A surface that mixes aromatic rings with threonines and aspartates poses an awkward chemical problem: a binder has to cover the greasy parts without stranding polar groups that were content in water. The target here, a collagen triple helix repeat-containing protein from Bacillota (possibly one domain of it), offered such a surface to a 66-residue minibinder.

Target sequence: MTSNSEDRAFLGPTGLTRTTGATGPTGPTGPTGPAGATGPAGATGPTGPTGPAGVLSGLQAQYITGTFQTMADGDAIPFNTVINSPSADLSLNVVNGEITIAAPGNYYVSWWIAVDGSTVAPTITFSLVLDGNPLSSASTPILSDQMSGSDLITVAAAPGVLTLINATGNDVFIGPTTVQANMVILQLAT

Starting binder: MRVTLQESESSKGKRYVHIVIEDDDGNIIAKIAYDLNEKKIVRADYKDENGRELTPEEVEEILKSL

Predicted starting complex, target first:
């Protein structure tokens, strides 16, 4: 005998007195209780080793005067503004534009110059120079333009001194643009 | 028409006057470099408003009208 006296008087056919409806049947078995709480998630495992970070290391320098400049043959672009310098191994002399590389290693260099004429030459040539040794040259027959070059370099012994030299054989004019030259040096991971 | 003049000097003491001529719309129509030591034009890039290169006579006439 279930002591279940489910009250179904409300559903029954026309029945007896309205208030004598039997105590309704015991309500349906309640819903199955929720599944027991999922046990706590296991502890997060240790974080795996961090992969090598993409560390920005290098130097960006600019030449900014806002006025016409003249570079004699053999003159270095006198970079005078540090834009970013995330490497302690690279420094700019803002008076003469020399860049000191204080660590051996591999470097990528990219540069441009707002050239604006030469006195005689049919082309303008600039060379990237390490410790007085020309690494490469870039030339343009377009005498009023932004000219550019790039180099992969290995500095075998520090310190090294890097300059960007007018190798045209004549005076070169640098136009009065807002920014007149730019150099980016990436210090590559070893 | 706007004319700007600026001097420059090389590390070897060569001195230049740079003359930039702009039309009323701000387009550069001439760039001239004059060597102050040798007293001669060492660069003359001149274009009209249509990009045509000007002759030395046309540049000289523009300079006189300034």

All structures and binding effects were predictions from modelled interfaces, and none was measured. In each round, a script made one substitution in the incumbent, the best binder so far.

## Round 1: Lys14Tyr

Lys14, on the binder's second strand, only grazed the target's Asp171. Upon Lys14Tyr, the complex was predicted to form less readily, and the starting design remained the incumbent. The tyrosine also just grazed Asp171, so the contacts did not explain the loss, though removing a positive charge near an aspartate may have mattered.

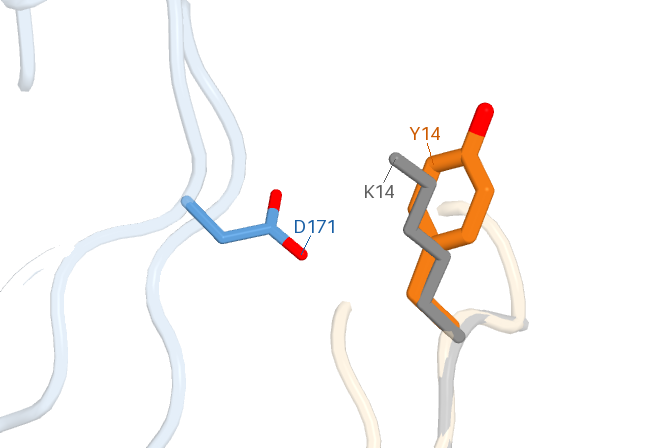
Lys14Tyr beside target Asp171, with the old side chain in gray, the new one in orange and the target in blue. In every panel, a dashed line is a polar contact in that particular model; a bond that most other predictions lack is treated as absent in the text.

## Round 2: Gln6Tyr

Gln6, on the first strand, lay against target Thr67 and Phe68 and hydrogen-bonded to the latter's backbone. With Gln6Tyr, the binder's modelled hold tightened, and this variant became the incumbent. Tyrosine gave up the hydrogen bond and Thr67, but rested on the target's Phe68 and Pro176. A broad ring probably suited these nonpolar neighbours better than an amide did.

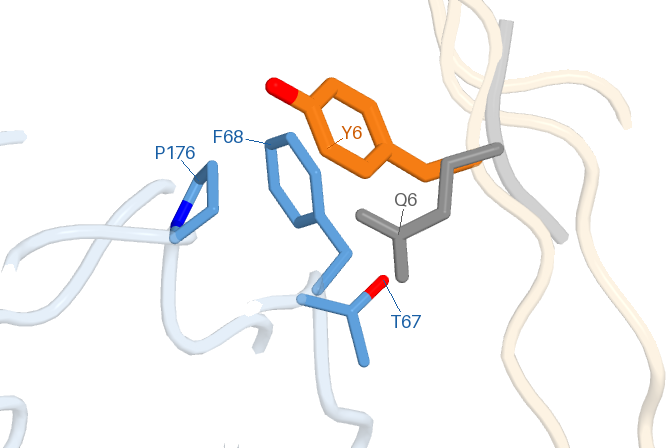
Gln6Tyr with target Thr67, Phe68 and Pro176.

## Round 3: Glu7Tyr

Next along the strand, Glu7 merely brushed target Thr67 and Phe68. Under Glu7Tyr, the predicted interaction was essentially unaffected, and the incumbent stayed. The ring made the same faint contacts, plausibly because neighbouring side chains on a strand point to opposite faces.

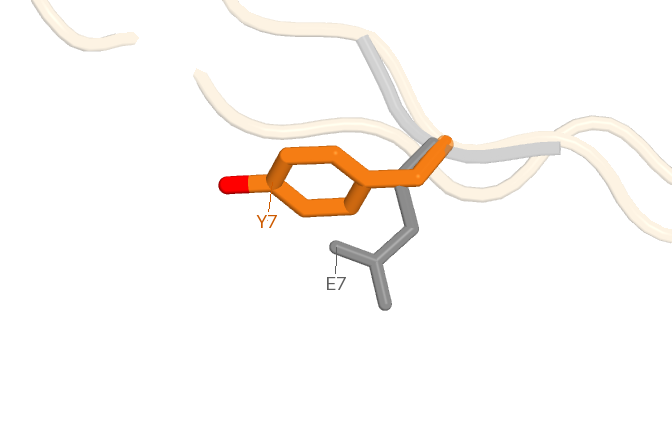
Glu7Tyr, with no target residue close enough to draw.

## Round 4: Arg43Val

Arg43, on the fourth strand, touched target Asp116 and Phe173, forming both a salt bridge and a backbone hydrogen bond with the aspartate. Computed binding for Arg43Val was about the same, so arginine was kept. Valine lost Asp116 but still met Phe173, which the binder's Val42 now reached too. Either the polar bonds were worth little, or the added nonpolar contact offset them.

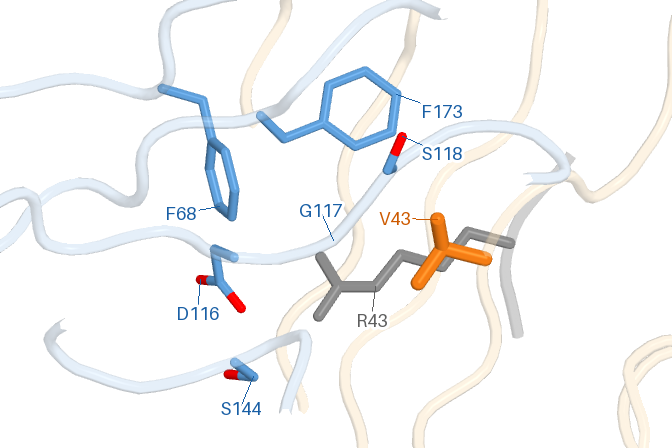
Arg43Val amid target residues including Asp116 and Phe173.

## Round 5: Tyr16Ser

Tyr16, on the second strand, nestled among target Thr70, Thr119, Asp171 and Phe173, with a hydrogen bond to Asp171. What Tyr16Ser did, basically, was cut predicted binding sharply, and it was dropped. The binder could no longer be placed reliably, suggesting that the ring had been an anchor.

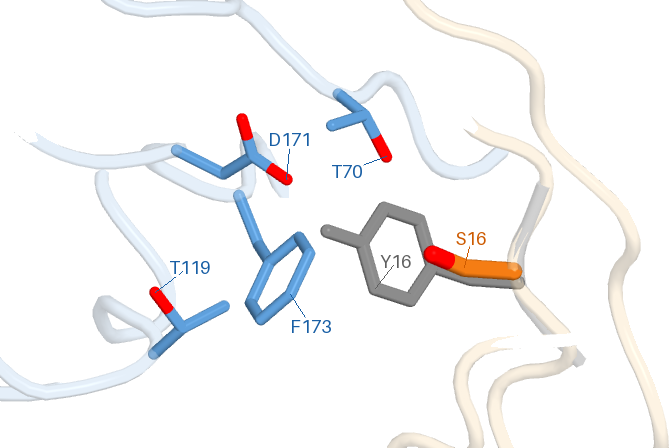
Tyr16Ser with target Thr70, Thr119, Asp171 and Phe173.

## Round 6: Ser10Leu

Ser10, on the first strand, sat against target Thr70. Upon Ser10Leu, the modelled complex formed far less readily, so serine stayed. Leucine touched both Thr70 and Ala72 on the target, so lost contact was no explanation. Its bulk may have been hard to accommodate.

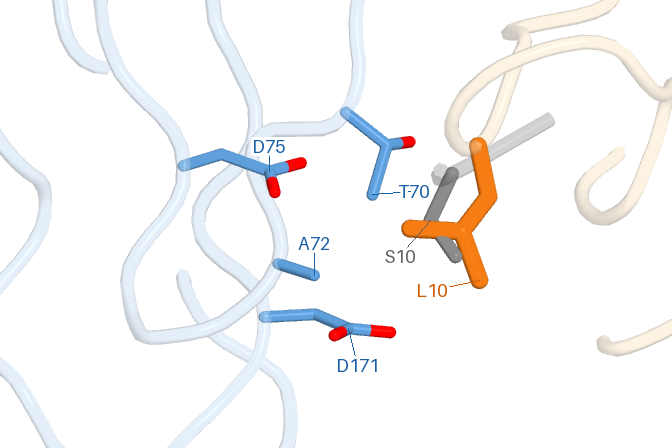
Ser10Leu with target Thr70, Ala72, Asp75 and Asp171.

## Round 7: Glu7Arg

This substitution reversed the charge of a side chain that skimmed target Thr67 and Phe68. With Glu7Arg, the predicted hold was about the same, and the incumbent stood. Arginine remained just as peripheral, apparently too remote for its charge to count.

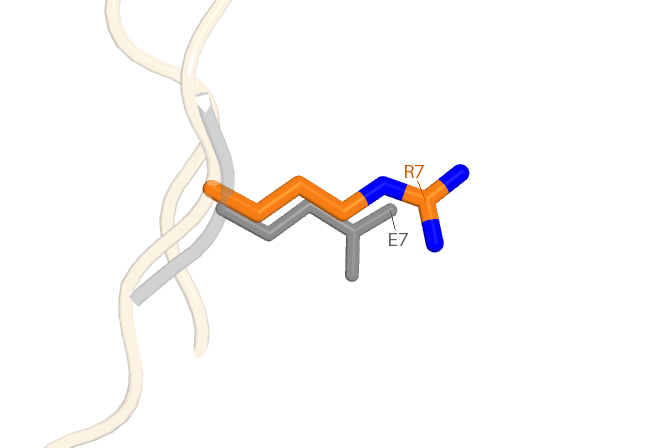
Glu7Arg, with no target residue within drawing range.

## Round 8: Tyr16Gln

Glutamine replaced the ring that spanned target Thr70, Thr119, Asp171 and Phe173. Under Tyr16Gln, the computed interaction was strongly disfavoured, and tyrosine was retained. No dependable binding arrangement emerged. An amide can form hydrogen bonds, but presumably could not replace the broad aromatic face.

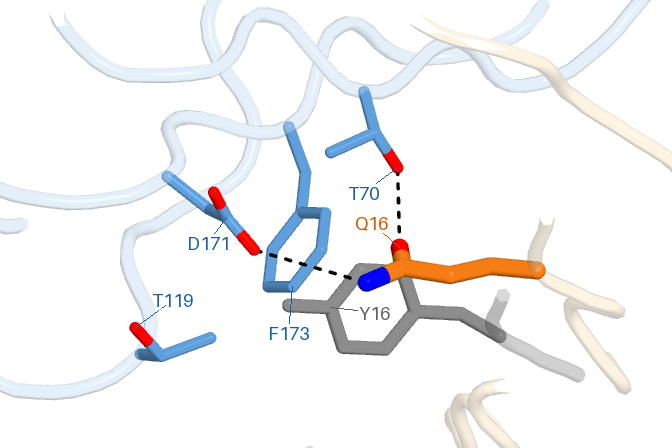
Tyr16Gln with target Thr70, Thr119, Asp171 and Phe173.

## Round 9: Ser8Gly

Ser8, on the first strand, touched target Phe68 and Gln69 and hydrogen-bonded to Thr70. The computed result for Ser8Gly was weaker binding, and it was set aside. Glycine made no lasting contact. Losing the hydroxyl probably hurt, and a more flexible strand may have added to the cost.

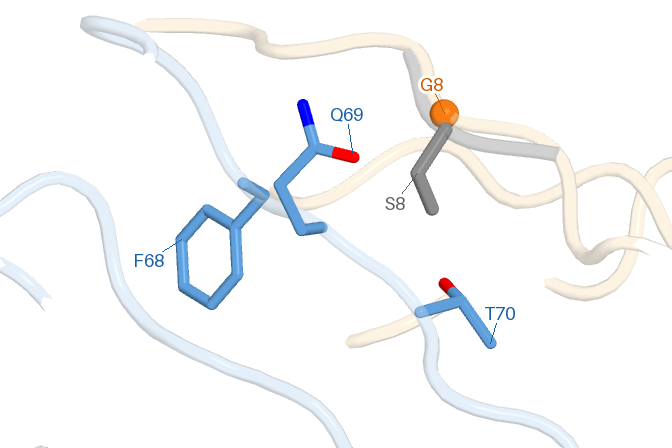
Ser8Gly with target Phe68, Gln69 and Thr70.

## Round 10: Glu9Asp

Glu9, also on the first strand, made only glancing contact with target Thr70. Glu9Asp basically left predicted binding as it was, and the incumbent continued. The shorter acid still grazed Thr70, suggesting that reach mattered little here.

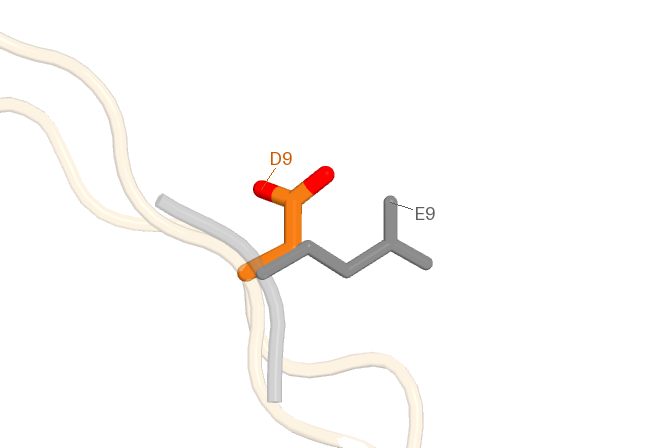
Glu9Asp, with no target residue near enough to show.

## Round 11: His18Asn

His18, on the second strand, leaned on the target's Phe68 and Phe173. Upon His18Asn, the complex was expected to form much less readily, so histidine stayed. The variant had no convincing placement on the target. Asparagine shares some of histidine's polarity, but was probably too small to span the two rings.

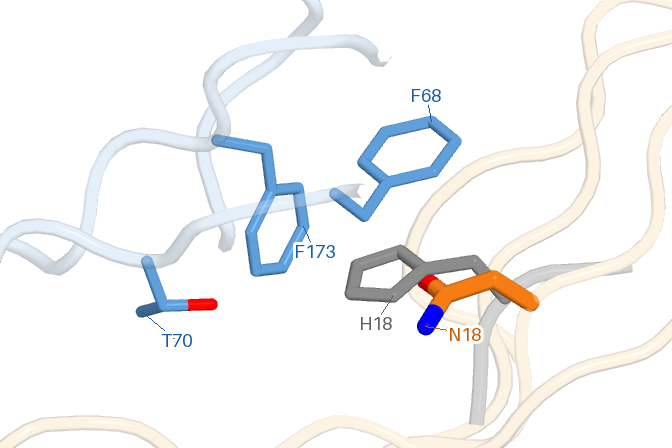
His18Asn laid onto the earlier design's pose, with target Phe68, Thr70 and Phe173.

## Round 12: Ser10Glu

Glutamate replaced the small serine beside target Thr70. With Ser10Glu, the predicted hold loosened greatly, and the variant was discarded. Glutamate found no stable partner. The binder's Ser8 also lost target Gln69 and its hydrogen bond to Thr70, while binder Ser11 lost its hydrogen bond to target Asp75. A new salt bridge from binder Lys14 to target Asp171 did not compensate. Since leucine also fared badly, size seemed the likeliest shared problem.

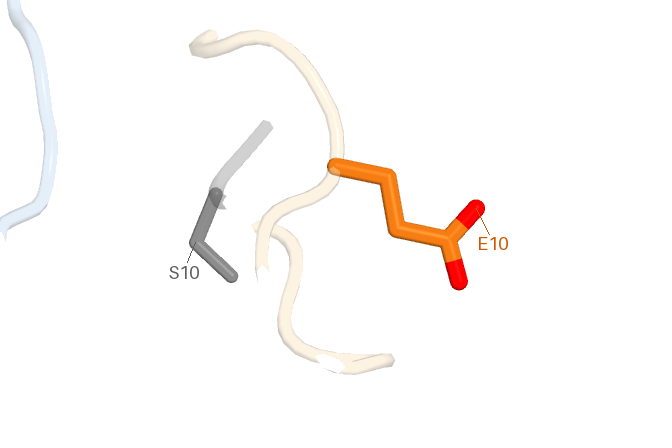
Ser10Glu, with the old binder laid onto the new pose and no target residue close enough to draw.

## Round 13: Tyr16Arg

Arginine took the place of the tyrosine that bonded to target Asp171 and touched Thr70, Thr119 and Phe173. Under Tyr16Arg, the modelled interaction was heavily disfavoured, leaving the incumbent in place. The binder's position was again uncertain. A possible charge pairing with the aspartate was apparently no substitute for the ring's fit.

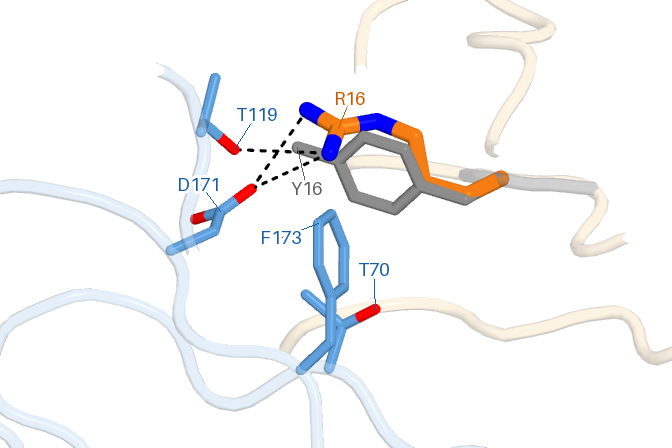
Tyr16Arg with target Thr70, Thr119, Asp171 and Phe173.

## Round 14: Glu9Lys

Lysine reversed the charge at binder position 9, on the fringe of target Thr70. Computed binding for Glu9Lys was essentially unaltered, and it was not adopted. Lysine scarcely met Thr70 either, and seemed to have nothing to gain.

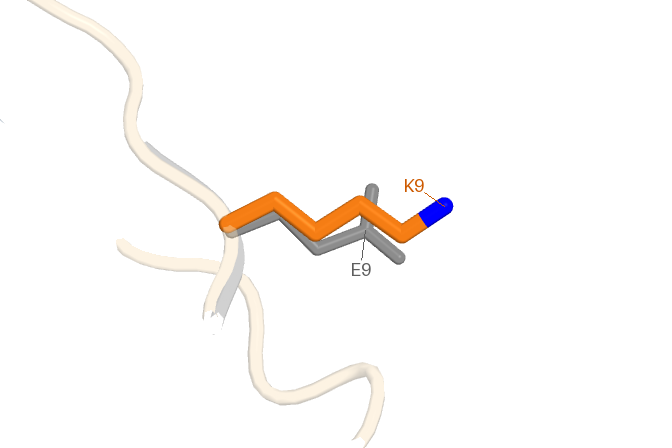
Glu9Lys, with no target residue within drawing range.

## Round 15: Glu9Arg

The same glutamate, brushing target Thr70, next became arginine. What Glu9Arg did was leave predicted binding roughly where it had been, so glutamate stayed. Contact with Thr70 remained marginal, consistent with a side chain facing mostly away from the interface.

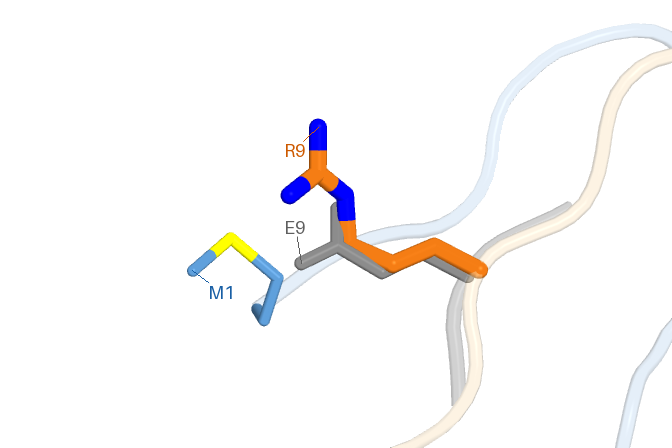
Glu9Arg with target Met1.

## Round 16: His18Tyr

A larger ring replaced the histidine lying against target Phe68 and Phe173. Upon His18Tyr, the modelled complex formed less readily, and histidine was kept. Tyrosine held on to Phe68 and gained contact and a hydrogen bond with target Asp116, while binder Arg43 reached target Gly117. But the new ring lost Phe173. Together with the asparagine result, this suggested that bridging both phenylalanines mattered more than an extra polar bond.

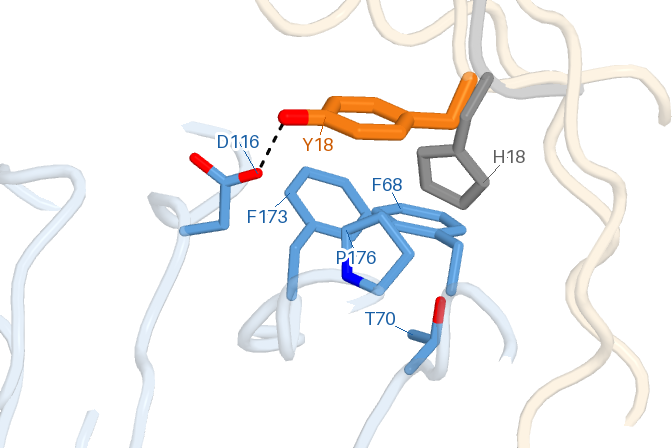
His18Tyr amid target residues including Phe68, Asp116 and Phe173.

## Round 17: Arg43Tyr

Tyrosine replaced the arginine that paired with target Asp116 and touched Phe173. With Arg43Tyr, the predicted hold tightened, making this the incumbent. The salt bridge and hydrogen bond disappeared, but the ring lay across target Asp116, Gly117, Leu143 and Phe173, and binder Val42 gained Phe173. Valine at position 43 had brought that same Val42 contact without a benefit, so tyrosine's wider coverage was the likelier cause.

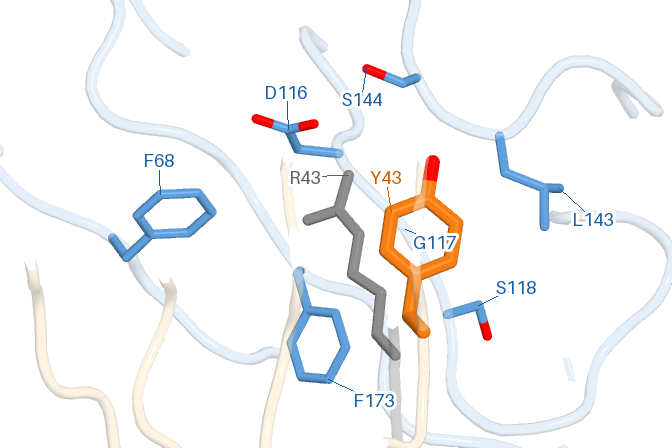
Arg43Tyr amid target residues including Asp116, Gly117, Leu143 and Phe173.

## The resulting design

The best design carried Gln6Tyr and Arg43Tyr. It was predicted to bind better than the starting binder, through a confidently modelled interface.

Final binder: MRVTLYESESSKGKRYVHIVIEDDDGNIIAKIAYDLNEKKIVYADYKDENGRELTPEEVEEILKSL

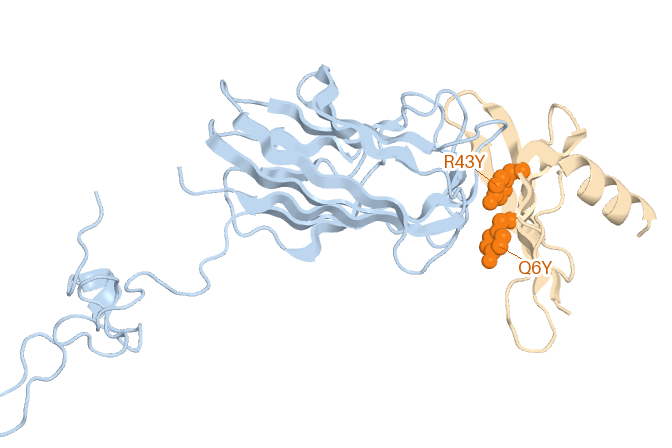
The whole final complex, with the target in pale blue, the binder in pale orange and the side chains from Gln6Tyr and Arg43Tyr as orange spheres.

## What this target wants

The predictions favoured a binder that laid rings over the target's Phe68 and Phe173 and their surroundings. The binder's Tyr16 and His18 appeared to form the centre, with tyrosine at position 6 extending coverage to target Pro176 and tyrosine at 43 extending it to target Leu143. Alongside them, the models preferred two small residues in the binder: Ser8, hydrogen-bonded to target Thr70, and Ser10 beside the same threonine. Polar links from binder Ser11 to target Asp75, and from binder Lys31 to target Asp116 and Ser144, were present but never tested directly.

The predictions argued against removing the rings at binder positions 16 and 18, enlarging Ser10, or trimming Ser8 to glycine. Nor was tyrosine a general remedy, since histidine did better at 18 and lysine at 14. Positions 7 and 9 tolerated everything tried and offered no gain. A new ring was favoured where it reached more nonpolar surface while keeping its existing phenylalanine contact, even at the price of a hydrogen bond or salt bridge.